# An antibody Fv against a Neisseria phage associated protein

A loop tyrosine, surrounded by antibody side chains from CDR-H2, is the landmark of this site on a phage associated protein from Neisseria. Beyond it lie strands bearing charged residues and a stretch of helix. All structures and outcomes here are computed, not measured.

Target: METEYVYHDAVLLKAALAGRVFSLNVWLYPVYYPGGKEVRFEFEGCTDVSVFEHWLRQYAAVCVEDGDDECGLRVEGLAITGREGGLFTARFACDYLPVLRFNFSVLRETV

Starting design: VH: QVQLVQSGAEVKKPGASVKVSCKAFGYTFTSYSIHWVRQAPGQGLEWVGWISTKRGKTNYAQKFQGRVTMTRDTSISTAYMELSRLRSDDTAVYYCARIEDGVYALAIWGQGTMVTVSS VL: DIQMTQSPSSVSASVGDRVTIACRASESVNTNLNWYQQRPGKAPQLLIYAASDLHSGVPSRFSGSGSGTDFTLTINSLQPEDFATYYCQQDFSFPYTFGGGTKLEIK

Structure prediction before any mutation:
């Protein structure tokens, strides 16, 4: 599946891993979404959580250097493609960090 | 059309500094980091670092820490890489590059800038 | 830093041959592995990203496989334009690192 949002200039508000559920809170840019729009993505059924632990350490390090209150990273994009066996691959890019690539089975979105 | 256009070739003596520019066209400059990669003649590719064009924050490969400075001027959509205390083994083509949407790998490259360091 | 080791460093082959190039990471990079083609005097061009995904416009005779530490690039039925140097590159962790390259030469 591909997401329906325009991610240009969006802001990553929070990234977290709880068990095998990876979450992103993203604020979508007001030029495209009047007043701004916050979307929470929950990626369930993630097959290799070690990729998140590595990426989240880098994410945390960037936020510590900039201060937690000021840590809102510019999103460069989020792309999702279907894979065999009911799996999907997500690719998430934001400023300051290497691209995050991972497999999952269910995406839930909360506005 | 998305394009990165770099400054022209430079010849420098050991101990000098060089500043290479990379001008962005066809997209919003502050929406993507700029990466720098070099290649010595007949050798492989070596990542130098990146700069966040929005905030100016940088990340340098340890090999270049203390000798490289990356900056940008958002008013003219241009990134810069300055390398100081040049040595003959800094002779290389220096590339700027950025990610491509959807792919998120470095797919958009400048044409390269040859920097020659010789006495 | 994650070291990327390519083998072989050079290959001599003929048009129509099948060539396989190996890339090994010193620690897991998951599927954060890209392949580039570079012709003399030109910037690198992306061939494959995410270990196995073909970049737009790249001929289907190119394919990539692997995950974790061991990766391969395969070129089926070599064409004259394929004689170039090939690099793997990880984008799992900073600093990004490249393999040493594999030069593919006409026999």
């Amino acid at each position: 599946m591909e997401t329906e949002y325009v991610y240009h200039d969006a802001v990553l508000l929070k990234a977290a891993l709880a068990g095998r559920v990876f979450s992103l809170n993203v604020w979508l840019y007001p030029v495209y979404y009047p007043g701004g729009k916050e979307v929470r993505f929950e990626f369930e059924g993630c097959t290799d959580v070690s990729v998140f632990e590595h990426w989240l350490r880098q994410y945390a390090a960037v936020c510590v250097e900039d201060g937690d209150d000021e840590c809102g990273l510019r999103v460069e994009g989020l792309a999702i493609t279907g894979r065999e066996g009911g799996l999907f691959t997500a690719r998430f890019a934001c400023d300051y960090l290497p691209v995050l690539r991972f497999n999952f089975s269910v995406l839930r979105e909360t506005v | 059309q998305v394009q990165l256009v770099q400054s022209g070739a430079e010849v420098k003596k050991p101990g000098a500094s060089v500043k290479v520019s990379c001008k962005a066209f066809g997209y919003t400059f502050t929406s993507y980091s700029i990466h720098w990669v070099r290649q010595a003649p007949g050798q492989g590719l070596e990542w130098v670092g990146w700069i966040s064009t929005k905030r100016g924050k940088t990340n340098y490969a340890q090999k270049f820490q203390g000798r490289v400075t990356m900056t940008r001027d958002t008013s003219i959509s241009t990134a810069y890489m300055e390398l100081s205390r040049l040595r003959s083994d800094d002779t290389a083509v220096y590339y700027c590059a950025r990610i491509e949407d959807g792919v998120y790998a470095l797919a958009i490259w400048g044409q390269g800038t040859m920097v020659t360091v010789s006495s | 830093d994650i070291q990327m080791t390519q083998s072989p460093s050079s290959v001599s082959a003929s048009v129509g041959d099948r060539v396989t190039i190996a890339c090994r990471a010193s620690e897991s990079v998951n599927t954060n592995l890209n392949w580039y083609q570079q012709r003399p005097g030109k910037a690198p061009q992306l061939l494959i990203y995410a270990a196995s995904d073909l970049h737009s416009g790249v001929p289907s005779r190119f394919s990539g496989s692997g995950s974790g530490t061991d990766f391969t690039l395969t070129i089926n039925s070599l064409q004259p334009e394929d004689f170039a140097t090939y690099y793997c590159q990880q984008d799992f962790s900073f600093p990004y690192t490249f393999g040493g390259g594999t030069k593919l030469e006409i026999k």

Numbering is sequential along each chain, not by an antibody scheme. Binder residues are marked VH or VL, and unmarked residues belong to the target. Each trial is made on the running best and compared with it.

## The VL face and the target helix

Trial 1 is VL Y96R, replacing a CDR-L3 tyrosine that rests on target P98. It ranks lower than the start and is dropped. The model cannot place this variant reliably, so there are no contacts to explain the loss.

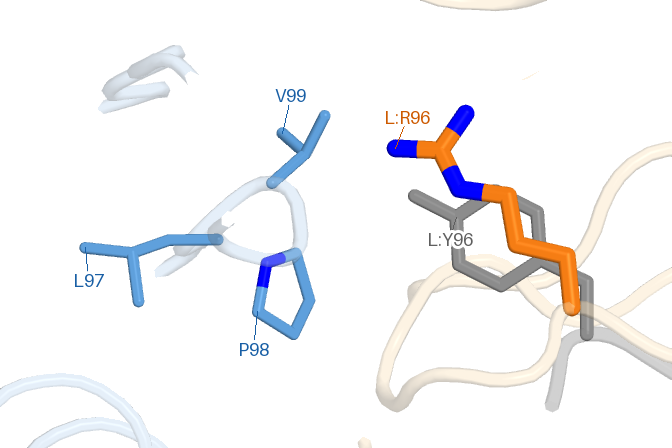
VL Y96R near target L97, P98 and V99, with the old side chain gray, the new one orange and target residues blue. In every panel, a dashed line is a polar contact in that particular model; the text counts only contacts that most of the models share.

In trial 2, VL N34R changes a CDR-L1 asparagine that only grazes R101. The variant comes out behind in the prediction. Its binding geometry is uncertain, though a positive charge near the target arginine may be unfavorable.

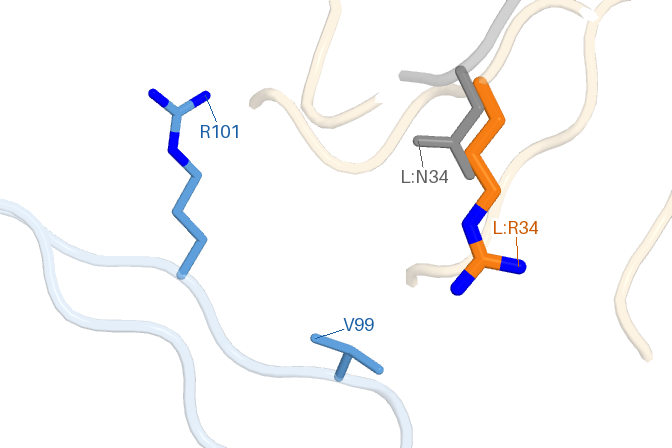
VL N34R with target V99 and R101.

Trial 3, VL N30F, alters another CDR-L1 asparagine, this one just within reach of D48, V51 and R101. The modelled interaction gets much stronger, and the mutation is kept. The phenylalanine lies against D48, S50 and V51, where a loop meets the helix. Its broad ring probably covers surface that the small amide leaves open.

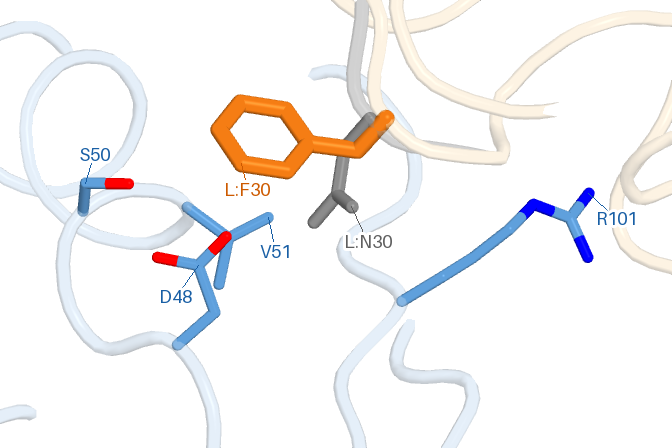
VL N30F with target D48, S50, V51 and R101.

Trial 4, VL Y96F, removes the hydroxyl from a tyrosine that now only brushes P98 and V99. It ranks lower, so the tyrosine stays. The ring still skims P98, but VL D91 leaves V99, and hydrogen bonds from VH S31 to D9 and from the VH S33 backbone to E76 disappear. The hydroxyl may help position the surrounding loops.

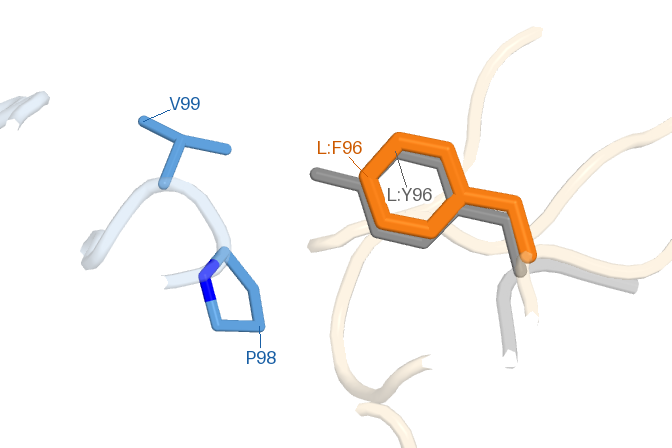
VL Y96F with target P98 and V99.

In trial 5, VL F30L replaces the ring lying on D48, S50 and V51. This is expected to reduce affinity sharply and is discarded. No dependable structure emerges, but the result suggests that a branched hydrophobic side chain cannot stand in for a flat ring here.

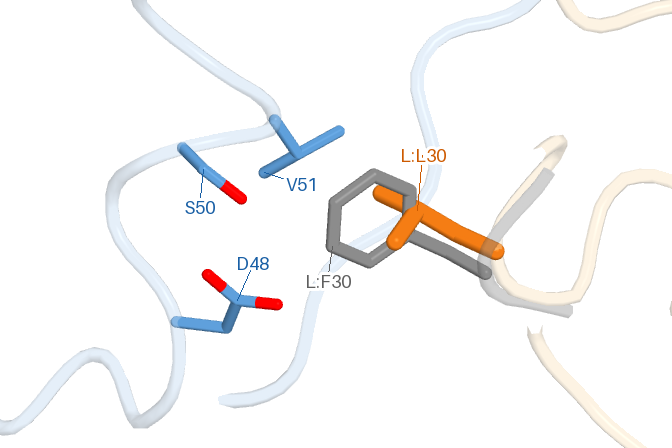
VL F30L with target D48, S50 and V51.

## Around the target strands

Trial 6 is VH Y32L, at a CDR-H1 tyrosine in faint contact with R74 and E76. The prediction hardly moves, and the running best stands. Leucine settles against E76, VH S33 gains a hydrogen bond to E76, and VH K54 forms a salt bridge with D9, while VH S31 loses its bond to D9. These shifts may offset one another.

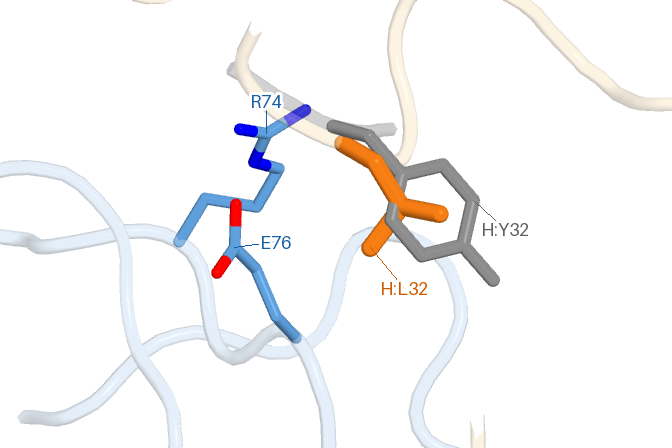
VH Y32L with target R74 and E76.

Trial 7, VH D101R, reverses the charge of a CDR-H3 aspartate that scarcely reaches E76. It ranks about level and is not kept. The arginine merely grazes E2, while VH Y32 closes on E76 and VH S31 loses its bond to D9. Neither charge seems to engage the target enough to matter.

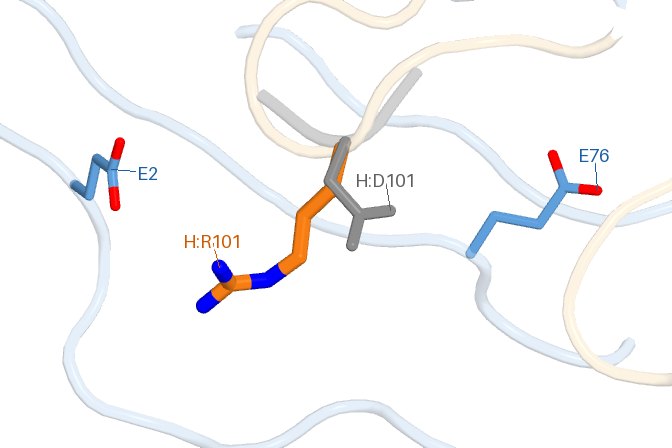
VH D101R with target E2 and E76.

In trial 8, VL Y49W enlarges a framework tyrosine at the fringe of R91 and R101. The modelled interaction gets weaker, and the tyrosine remains. Tryptophan actually makes fuller contact with R91, so the contacts do not explain the result.

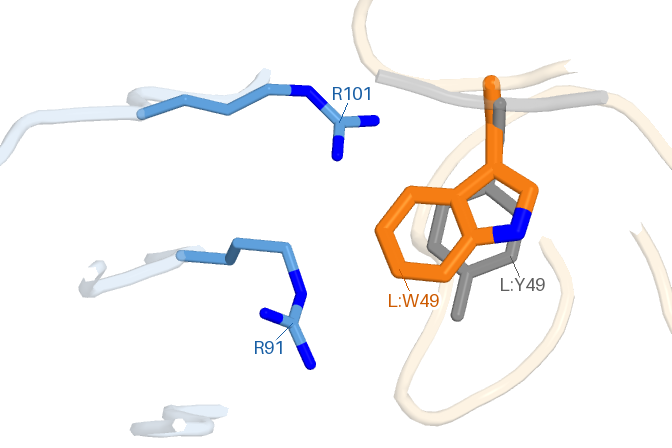
VL Y49W with target R91 and R101.

## The H8 and D9 loop

Trial 9 is VH S31Y in CDR-H1, where the serine hydrogen-bonds to H8 and D9 and, through its backbone, to R74. It comes out ahead in the prediction and becomes the running best. The tyrosine lies across H8 and D9, and VH Y104 gains packing against L78. Covering this loop with a ring seems worth more than the serine's polar bonds, which compete with water.

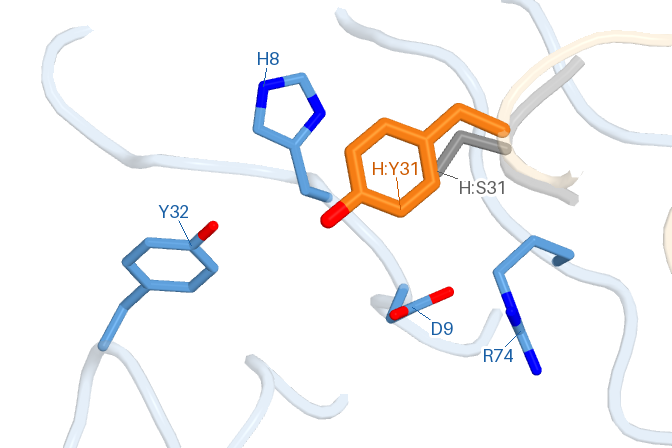
VH S31Y with target H8, D9, Y32 and R74.

Trial 10, VH Y31D + VH V103I, changes that ring on H8 and D9 along with a CDR-H3 valine whose backbone bonds to R101. The pair ranks lower and is set aside. Isoleucine keeps the backbone bond, while aspartate bonds to H8 and R74 but puts negative charge beside D9. Contacts from VH S33 to E76, VH Y104 to L78 and VL Y49 to R91 also loosen. Repulsion and loss of the ring are plausible causes, although neither mutation is tested alone.

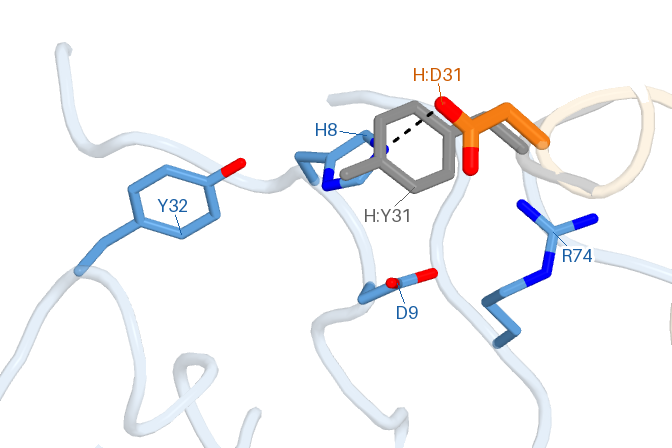
VH Y31D with target H8, D9, Y32 and R74.

## The Y96 to P98 loop and R74

In trial 11, VL F94Y adds a hydroxyl to a CDR-L3 ring resting on L97 and P98. Predicted affinity is essentially unchanged, as is the running best. The tyrosine also reaches target Y96 and bonds to the L97 backbone. However, VH S33 and VH S52 lose their bonds to D95, and VH S33 its bond to E76, which may cancel the gain.

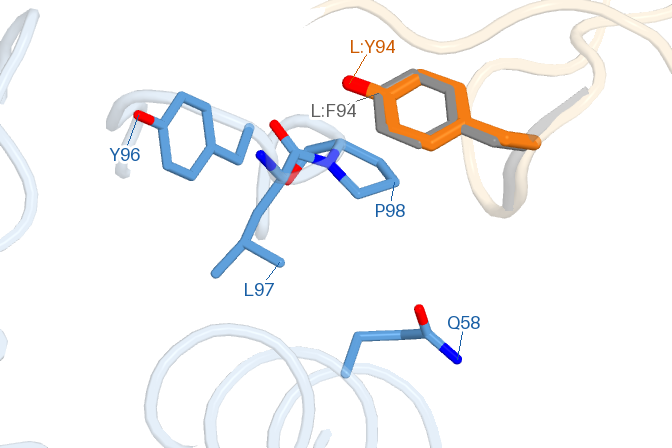
VL F94Y with target Q58, Y96, L97 and P98.

Trial 12, VH K54Y + VL F94Y, combines the same change over L97 and P98 with replacement of a CDR-H2 lysine lying against R74. Together they are expected to enhance affinity, and both are carried forward. VH Y54 rests on R74, while VL Y94 covers Y96 to P98 and bonds to the backbones of Y96 and L97. Since VL F94Y alone is neutral, the gain likely comes from VH K54Y or from the combination. An aromatic ring generally suits an arginine better than another positive charge does.

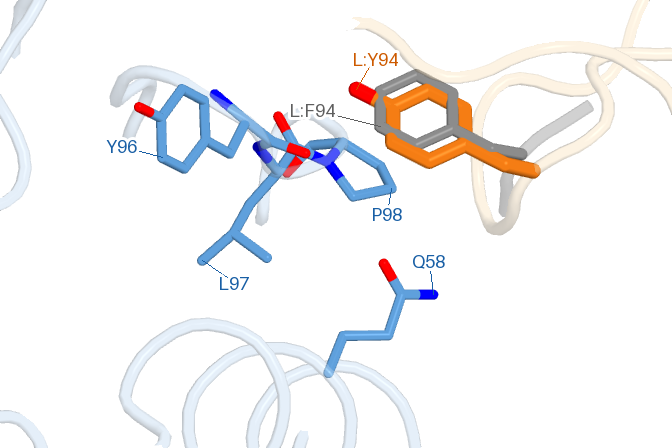
VL F94Y in the paired variant, with target Q58, Y96, L97 and P98.

## The central strands and their flanks

Trial 13 is VH Y32F, at the tyrosine that lightly touches E76. It ranks about the same and is not adopted. Phenylalanine sits closer to E76, the VH S33 backbone bond to E76 returns, and VH Y104 again presses on L78. As with leucine, closer contact brings no clear benefit, suggesting a tolerant position.

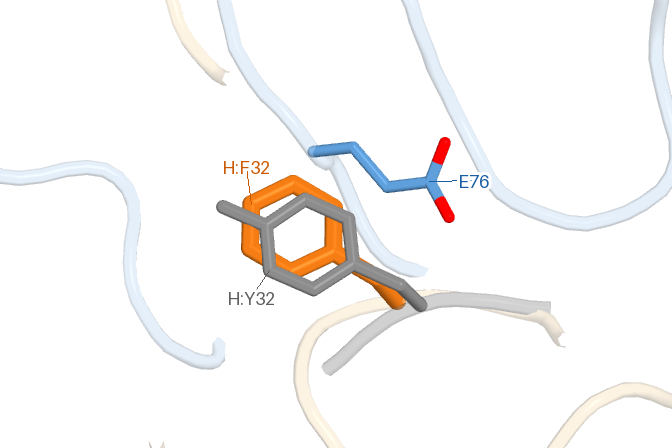
VH Y32F with target E76.

Trial 14 is VH S33Y + VH Y104D. The CDR-H1 serine bonds to D95, and the CDR-H3 tyrosine nestles among G77, R91, A93 and V99 while bonding to the L78 backbone. The variant falls far behind in the prediction and is dropped. VH Y33 lies on D95 and Y96 and bonds to the Y96 backbone, but VH S52 loses its bond to D95 and VH Y54 leaves R74. VH D104 forms a salt bridge with R91 and still meets V99, yet gives up G77, L78 and A93. Vacating that niche and crowding D95 could each be costly, and this trial cannot separate them.

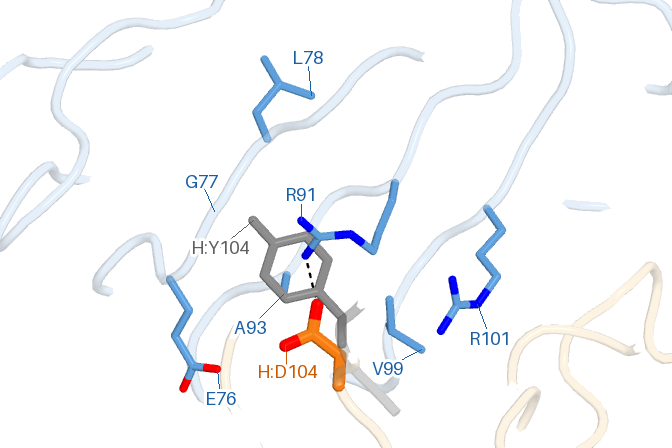
VH Y104D with target G77, L78, R91, A93 and V99 among the residues drawn.

In trial 15, VL F30Y adds a hydroxyl to the ring on D48, S50 and V51. The modelled interaction holds steady, and phenylalanine is retained. Tyrosine keeps the same packing and bonds to the side chain and backbone of S50, while VL S93 gains a bond to H54. The ring itself appears to supply the benefit.

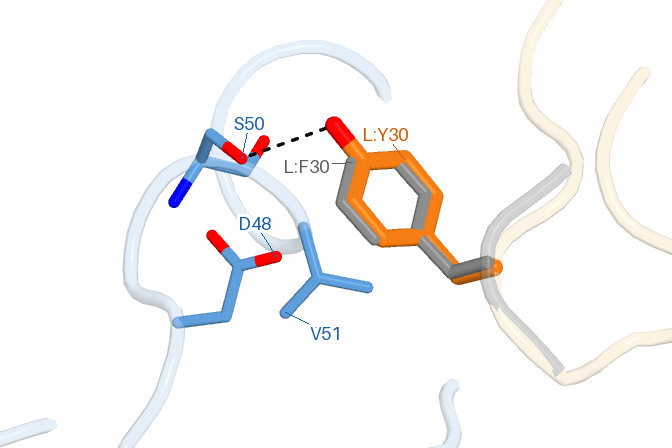
VL F30Y with target D48, S50 and V51.

Trial 16, VH K57Y, replaces a CDR-H2 lysine lying along target Y96. It ranks lower, so the lysine stays. The new tyrosine only skims D66, and VH S52 also stops packing against Y96. The flexible lysine probably fits around the target ring better than a rigid aromatic can.

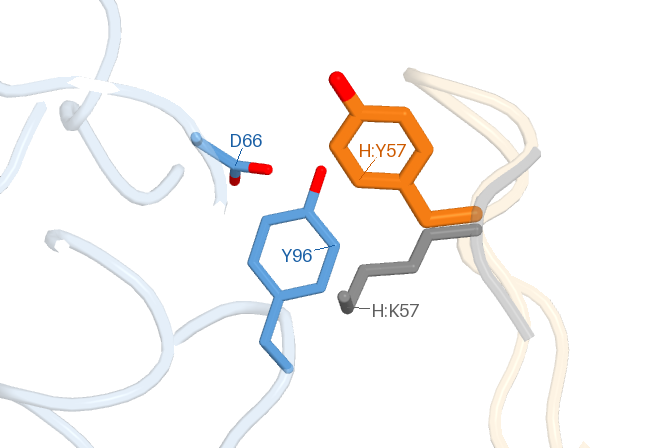
VH K57Y with target D66 and Y96.

## The whole interface

The overall best is the design from trial 12, carrying VH S31Y + VH K54Y + VL N30F + VL F94Y. It ranks far higher than the start, and its interface is predicted with confidence.

Final design: VH: QVQLVQSGAEVKKPGASVKVSCKAFGYTFTYYSIHWVRQAPGQGLEWVGWISTYRGKTNYAQKFQGRVTMTRDTSISTAYMELSRLRSDDTAVYYCARIEDGVYALAIWGQGTMVTVSS VL: DIQMTQSPSSVSASVGDRVTIACRASESVFTNLNWYQQRPGKAPQLLIYAASDLHSGVPSRFSGSGSGTDFTLTINSLQPEDFATYYCQQDFSYPYTFGGGTKLEIK

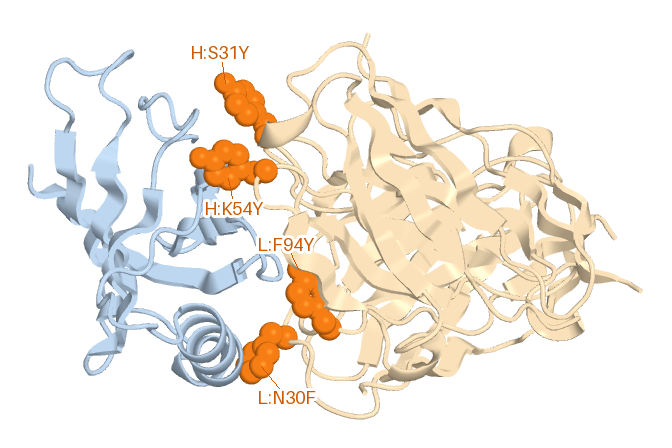
The final complex, with the target pale blue, the binder pale orange and side chains that differ from the start as orange spheres.

The predictions favor aromatic rings at particular places. The clearest is phenylalanine or tyrosine at VL 30, over D48, S50 and V51, followed by tyrosine at VH 31 beside H8. VH Y54 on R74 and VL Y94 along Y96 to P98 are favored as a pair.

They also favor keeping VH Y104 against the strands, small hydrogen-bonding serines at VH 33 and VH 52 beside D95, and VH K57 with VH W50 and VH R55 around target Y96. Tyrosine remains preferred at VL 49 and VL 96, whereas VH 32 and VH 101 tolerate the mutations tried.

The modelled results argue against arginine at VL 34 or VL 96, leucine at VL 30, tyrosine at VH 57, and probably aspartate beside D9 or in place of VH Y104. On this surface, extra hydrogen bonds or salt bridges do not reliably raise predicted affinity.